Client: How does a binder grip a site where a cluster of glutamates lies beside hydrophobic side chains and arginines? The target is an Actinomycetes addiction module antidote protein of the HigA family.

Target: MSTAHGPIHPGEILLEEFLNPHGITQSRFAQRISVPAHRIDEVVHGKRAISPDAALRLARALGTSDRFWMNLQSRYDLEVARSRHRVVIGWVSYDALPR

Starting nanobody: QVQLQESGGGLVQPGGSLRLSCAASGFTFYPLWESWVRQAPGEGREWVSRISVRSGRTYYADSVKGRFTIARDNVKNTLYLLMDSLKSDDTAVYYCARFVYDLSTPELFDYWGQGTQVTVSS

The two are predicted to dock like this:
């Protein structure tokens, strides 16, 4: 069963809606917000989640709220999880998850 | 009030072409991406194509690559899907969807149109 559209990682939003339209390279952006360039590279390629620390730095640098980035990450994580559950026969059950 | 309205569907023979339109109105938000999604009878919704609003980068499902083209007219605030080489498997209701960000209340929203029927039959 397919989703209405594939999950869109917040890194794609960073790259395609904030960096590329303004001609900002990933390395220059990483330098501006004082993070290693490989961290930005991993985020934009969907290999690294946006942490709360990253969300604060992105918000300041790009003029968004910090919640914008956290909400994008939460949405992505839920879409991925829902996709897995549609593939797995029956939920294992959230009752079995540690809390 | 925010609205998305699809048009351009219809009956077409295999190998034919159609252009779908999606007119957007009432949006005061920052659009992030727009998509076409289809639903065949008795099936779930299937993603077809997506466009990043700012960069213009396009994405296609493998089933439609080379045959369909997504485009946006920024002046008319209208999304298009140009469908060529149509097959019977393309028969579905086609929906446009818009994902937006409200800068004033940092909220993310998905908006969907009502759909337009495309029928490909000999």
């Amino acid at each position: 069963m397919s989703t209405a559209h594939g999950p869109i990682h917040p890194g794609e939003i960073l790259l395609e809606e904030f960096l590329n339209p303004h001609g900002i390279t990933q390395s220059r952006f990483a330098q501006r917000i004082s993070v290693p360039a490989h961290r930005i590279d991993e985020v934009v390629h969907g290999k690294r989640a946006i942490s709360p620390d990253a969300a604060l730095r992105l918000a300041r640098a790009l003029g968004t709220s910090d919640r914008f980035w956290m909400n994008l990450q939460s949405r992505y994580d839920l879409e991925v999880a829902r996709s897995r559950h549609r593939v797995v026969i029956g939920w294992v059950s959230y009752d079995a998850l540690p809390r | 009030q925010v609205q998305l309205q699809e048009s351009g569907g219809g009956l077409v023979q295999p190998g034919g072409s159609l252009r779908l339109s999606c007119a957007a109105s009432g949006f005061t938000f920052y659009p992030l991406w727009e998509s076409w999604v289809r639903q065949a009878p008795g099936e779930g919704r299937e993603w077809v194509s997506r466009i990043s609003v700012r960069s213009g980068r396009t994405y296609y499902a493998d089933s439609v690559k080379g045959r369909f083209t997504i485009a946006r007219d920024n002046v008319k605030n209208t999304l298009y899907l140009l469908m060529d080489s149509l097959k019977s498997d393309d028969t579905a209701v086609y929906y446009c969807a818009r994902f937006v960000y409200d800068l004033s209340t940092p909220e993310l929203f998905d908006y969907w149109g009502q759909g337009t029927q495309v029928t490909v039959s000999s």

Consultant: It has to pair charges while covering greasy surface. Numbering sequentially along each chain, not by antibody convention, binder Arg50 and Arg57 meet target Glu12 and Glu16, while the CDR3 loop covers target Phe68, Leu72 and Arg75. Every structure and binding verdict here is computed, not measured. Swaps carry forward only when a mutant beats the running best, initially the starting nanobody.

Client: Would R50E with D110N be expected to raise or lower binding?

Consultant: Lower it sharply, most likely. Binder Arg50 and Asp110 form salt bridges with target Glu12 and Arg75. Reversing one charge and erasing the other probably breaks both, though the mutant has no reliable pose to confirm it.

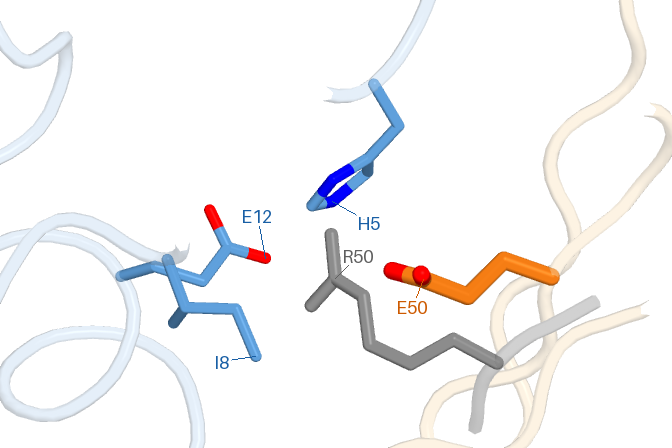
R50E near target His5, Ile8 and Glu12, with the old side chain gray, the new one orange and target residues blue. Throughout, dashed lines are the polar contacts of just the one model drawn; the text counts only contacts that most of the models share.

Client: How should L32I rank against the running best?

Consultant: Below it, by prediction. In CDR1, binder Leu32 rests against target Phe68. Isoleucine branches closer to the backbone, but without a dependable pose the cause stays unclear.

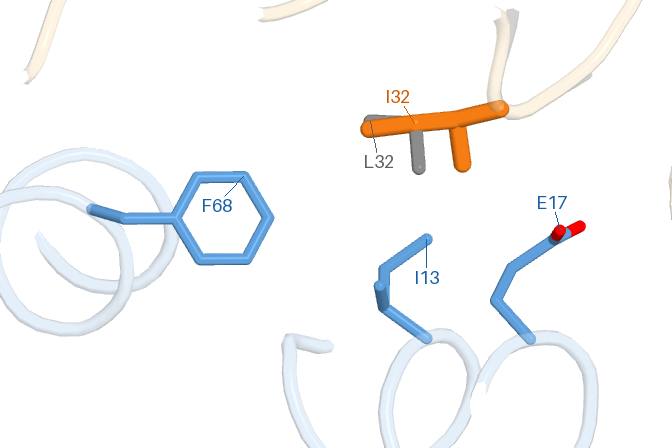
L32I near target Ile13, Glu17 and Phe68.

Client: Would R54S with P106V be expected to bind less well?

Consultant: Yes, weaker binding is predicted. Binder Arg54, in CDR2, reaches target Glu17, Pro21 and His22, while binder Pro106, in CDR3, meets target Arg67 and Asn71. Lost reach or lost loop rigidity could be responsible.

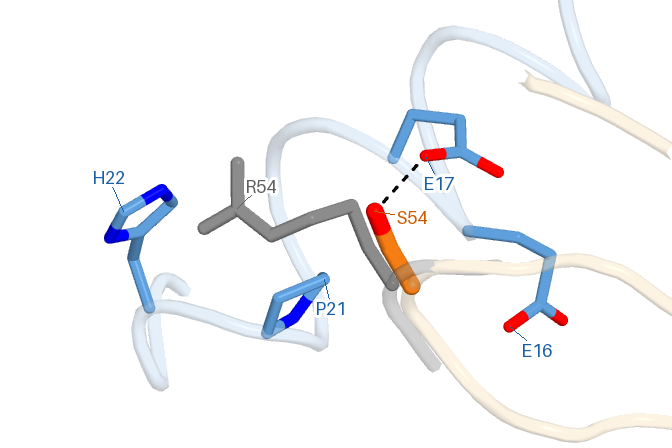
R54S near target Glu17, Pro21 and His22.

Client: Assume R54K and S55R are introduced. Is binding predicted to drop?

Consultant: Yes, it's predicted to drop. Binder Ser55 hydrogen-bonds to target Glu16 through both backbone and side chain. Arginine may crowd that spot despite its attractive charge, though neither swap is isolated.

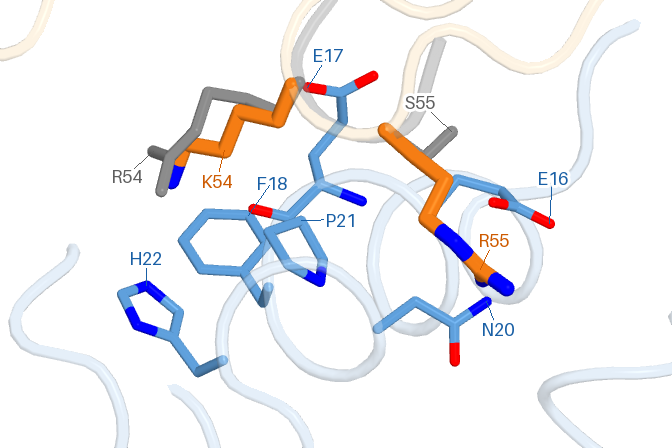
S55R and R54K laid onto the earlier pose, near target Glu16, Glu17 and Pro21.

Client: Should P106R raise or lower predicted binding?

Consultant: Lower it, most likely. Binder Pro106 lies against target Arg67, its backbone bonding to target Asn71. Arginine plausibly loosens the loop and brings like charges together.

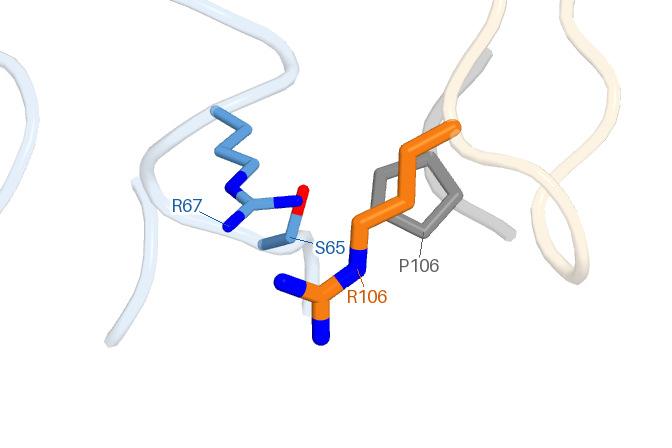
P106R near target Ser65 and Arg67.

Client: Where does P31K with R50S rank?

Consultant: Below the running best in predicted binding. Binder Pro31 only grazes target Glu17, whereas binder Arg50 covers target Ile8 and pairs with Glu12. Serine's lack of reach and charge is the likelier cause, though unproven.

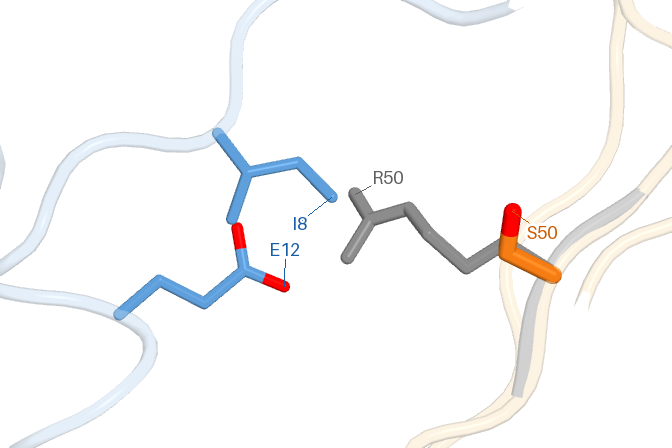
R50S laid onto the earlier pose, near target Ile8 and Glu12.

Client: Would R54Y with Y59R be expected to bind less well?

Consultant: Yes, that is the expectation. The swaps replace the binder's hydrogen-bond partners for target His22 and Glu12. Moving a positive charge along CDR2 apparently doesn't compensate, and no trustworthy pose emerges.

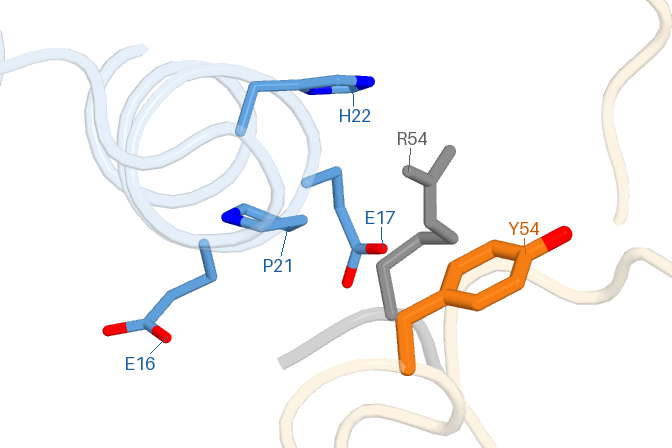
R54Y near target Glu17, Pro21 and His22.

Client: With S55T, is binding predicted to drop?

Consultant: Yes, a drop is predicted. Threonine keeps the hydroxyl that binder Ser55 offers target Glu16, but adds a methyl. That suggests little tolerance for extra bulk or branching.

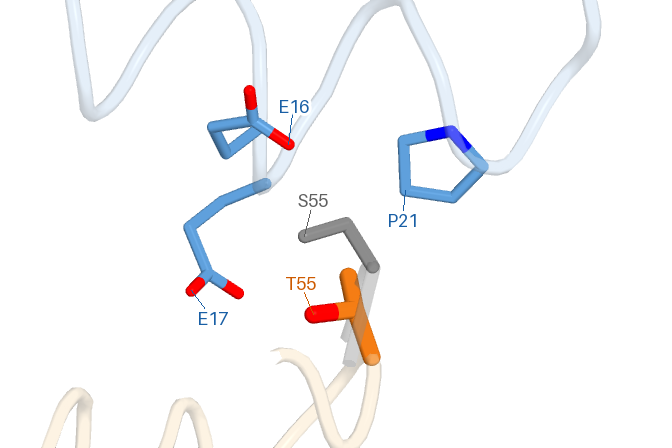
S55T near target Glu16, Glu17 and Pro21.

Client: Would R57Y with F99M be expected to raise or lower binding?

Consultant: Lower it, most likely. Tyrosine cannot reproduce binder Arg57's salt bridge to target Glu16, and methionine replaces a ring lying against target Leu72 and Arg75. Either change could matter.

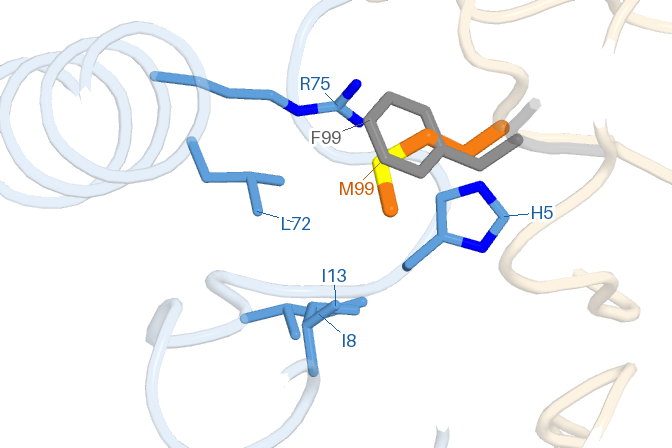
F99M near target Ile8, Leu72 and Arg75.

Client: How should P106D with L108R rank?

Consultant: Below the running best, as modelled. Binder Leu108 nestles against target Phe68, Asn71 and Leu72, a largely hydrophobic patch that probably disfavors charge. Losing the proline beside target Arg67 may also hurt.

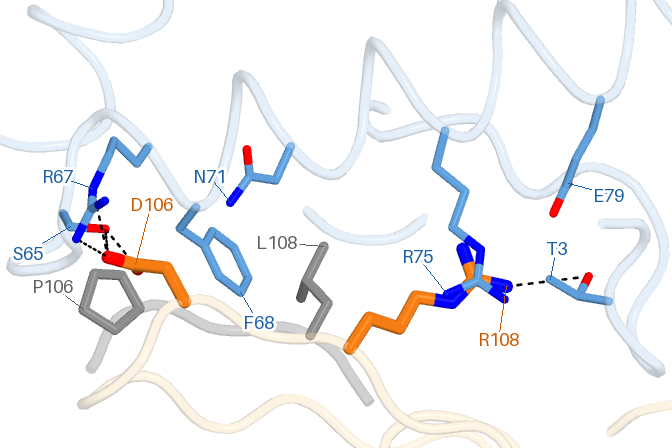
L108R and P106D near target Arg67, Phe68, Asn71 and Arg75.

Client: Would S55Y be expected to bind less well?

Consultant: Yes, weaker binding is predicted. Tyrosine holds its hydroxyl much farther out than serine, so it probably cannot copy the close fit to target Glu16.

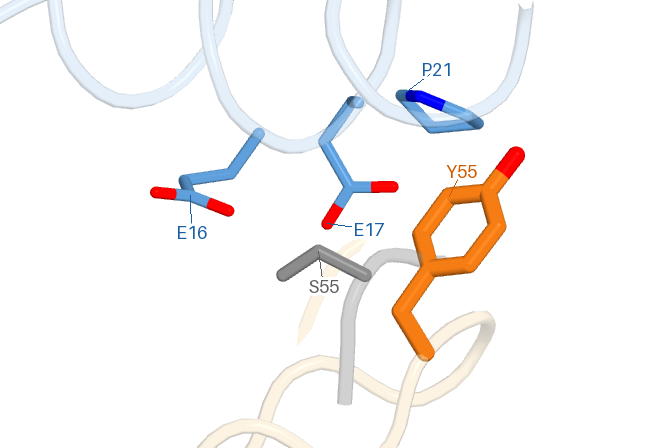
S55Y near target Glu16, Glu17 and Pro21.

Client: Assume Y101H is introduced. Does predicted binding drop?

Consultant: No, it stays about level, so the swap isn't kept. In CDR3, histidine retains tyrosine's contact with target Phe68 but loses the hydrogen bond to target Ser65. The pose shifts and binder Ser52 gains a bond to target Glu17, perhaps compensating.

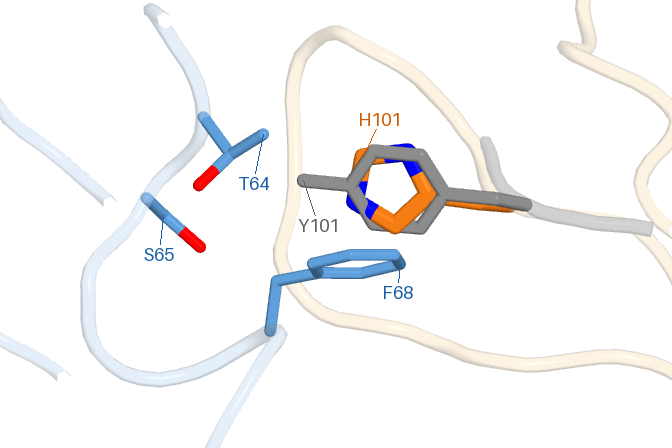
Y101H near target Thr64, Ser65 and Phe68.

Client: Would L32V with R54G raise or lower expected binding?

Consultant: Neither, most likely, so the starting design stands. Binder Val32 trades target Phe68 for Ile13 and Glu17. Binder Gly54 loses arginine's side-chain contacts but keeps the backbone bond to target Glu17, which binder Ser52 also engages. That arginine seems dispensable in this pairing.

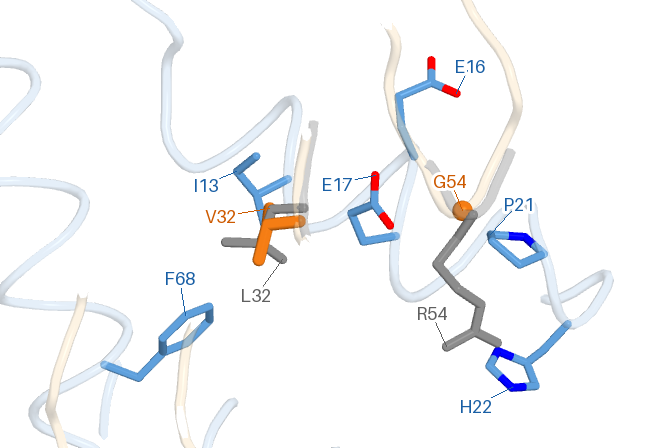
R54G and L32V near target Ile13, Glu17, Pro21 and Phe68.

Client: Where does S55F with Y101N rank?

Consultant: Below the running best, by prediction. Phenylalanine has no hydroxyl for target Glu16, and asparagine no ring for target Phe68. The result fits the other enlargements of binder Ser55, though both swaps may contribute.

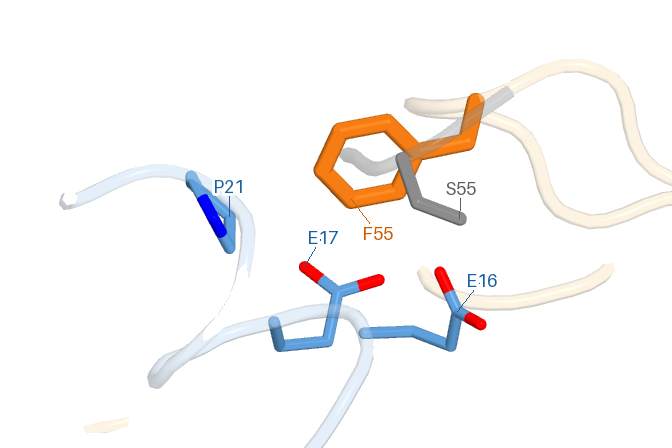
S55F near target Glu16, Glu17 and Pro21.

Client: Would L32N be expected to bind less well?

Consultant: No, far better binding is predicted, and it becomes the running best. Binder Asn32 leaves target Phe68 and merely brushes Glu17. The pose shifts: binder Trp33 trades target Ile13 for Glu12, binder Trp47 and Arg50 gain target Gly6, and binder Val53 and Arg54 lose their backbone bonds to target Glu17. Asparagine's own contacts don't explain the gain, which may come from this reseating.

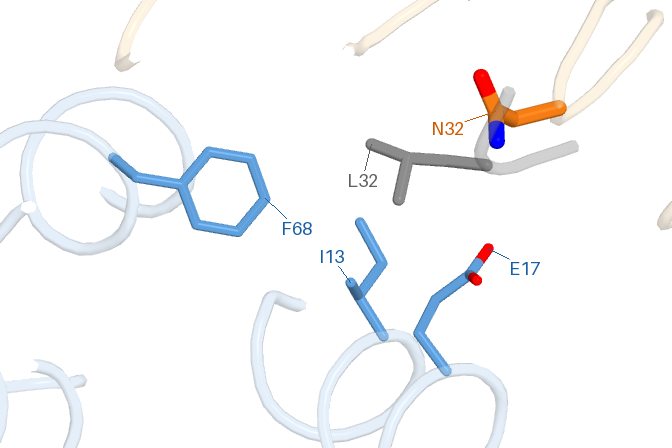
L32N near target Ile13, Glu17 and Phe68.

Client: Add R50N and Y101P to that. Is binding predicted to drop?

Consultant: Yes, it's predicted to drop steeply. Binder Arg50 holds target Gly6, Ile8 and Glu12, whereas asparagine contacts only His5. Binder Pro101 keeps target Phe68 but loses tyrosine's contact with Ile13 and hydrogen bond to Glu17. Two anchors appear weakened together, beyond what new contacts elsewhere can repay.

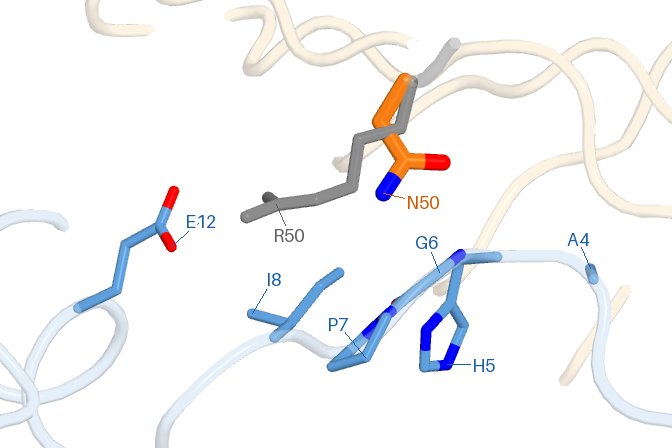
R50N near target His5, Gly6, Ile8 and Glu12.

Client: Would V53R with R54K be expected to raise or lower binding?

Consultant: Raise it, most likely, and both carry forward. Binder position 53 has no lasting contact before or after. Binder Lys54 exchanges arginine's salt bridge with target Glu17 for a bond to its backbone and packing against Glu17 and Pro21. Binder Arg45 gains a salt bridge to target Glu79, while binder Tyr59 loses its bond to target Glu12. Extra positive charge may suit this acidic area, but neither swap earns sole credit.

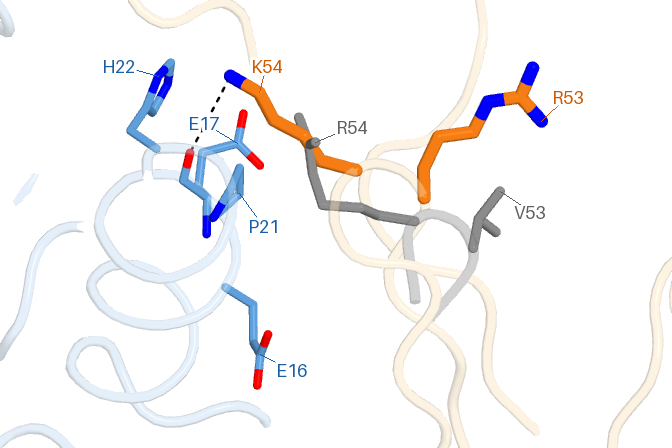
R54K and V53R near target Glu16, Glu17 and Pro21.

Client: How should F99L with L103E rank?

Consultant: Above the running best in predicted binding, so both are kept. Binder Leu99 retains target Arg75 but releases Leu72. Binder Glu103, also in CDR3, preserves leucine's packing against target Phe18 and Phe68, adding Thr64 and a backbone-to-backbone bond with Ser65. Binder Asn32 now bonds to target Glu17, though binder Lys54 loses its bond to that residue's backbone. The loop may simply sit better, since the new glutamate forms no salt bridge.

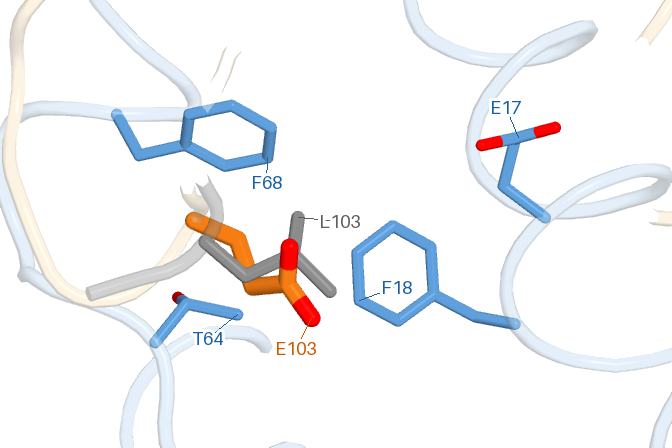
L103E near target Phe18, Thr64 and Phe68.

Client: Would Y101L with L108N be expected to bind less well?

Consultant: Yes, much weaker binding is predicted. Binder Leu101 still touches target Ile13 and Phe68 but lacks tyrosine's hydrogen bond to Glu17. Binder Asn108 loses leucine's whole hold on target Phe68, Asn71, Leu72 and Arg75. Uncovering that patch is probably costly, though the swaps aren't separated.

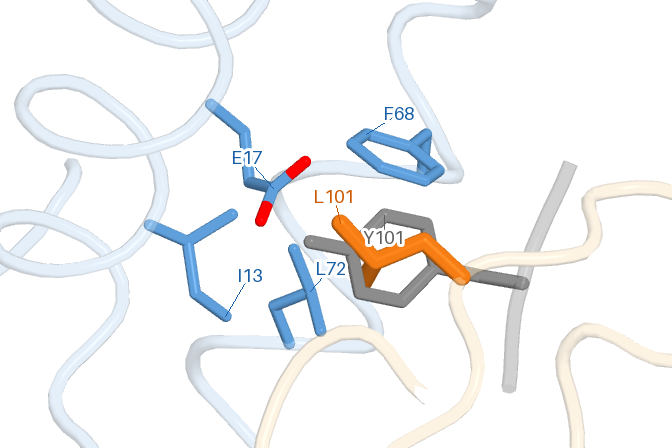
Y101L near target Ile13, Glu17 and Phe68.

Client: Which design is best overall?

Consultant: The one carrying L32N, V53R, R54K, F99L and L103E. It is predicted to bind far better than the start, with a confidently modelled interface.

Its sequence: QVQLQESGGGLVQPGGSLRLSCAASGFTFYPNWESWVRQAPGEGREWVSRISRKSGRTYYADSVKGRFTIARDNVKNTLYLLMDSLKSDDTAVYYCARLVYDESTPELFDYWGQGTQVTVSS

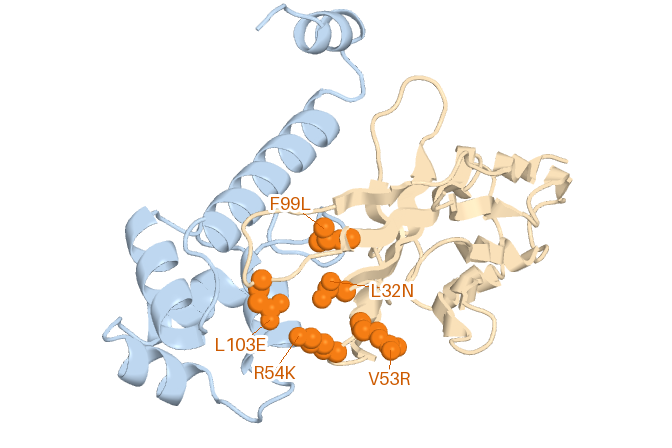
The final complex, with the target pale blue, the binder pale orange and side chains that differ from the start as orange spheres.

Client: What does this target want from a binder?

Consultant: For its glutamates, the predictions favor positive charges and hydrogen-bond donors: binder Arg50 at target Glu12, binder Arg57 and a small Ser55 at target Glu16, and binder Asn32, Ser52 and Tyr101 around target Glu17. Binder Trp33 lays a broad ring across that stretch.

In CDR3, they favor a ring at 101 and a hydrophobic Leu108 against target Phe68, a rigid Pro106 beside target Arg67, backbone bonds to target Ser65, and Asp110 opposite target Arg75.

They disfavor enlarging binder Ser55, isoleucine at 32 and arginine at 106. Replacing binder Arg50 or Leu108 also looks risky, although that evidence comes only from paired swaps.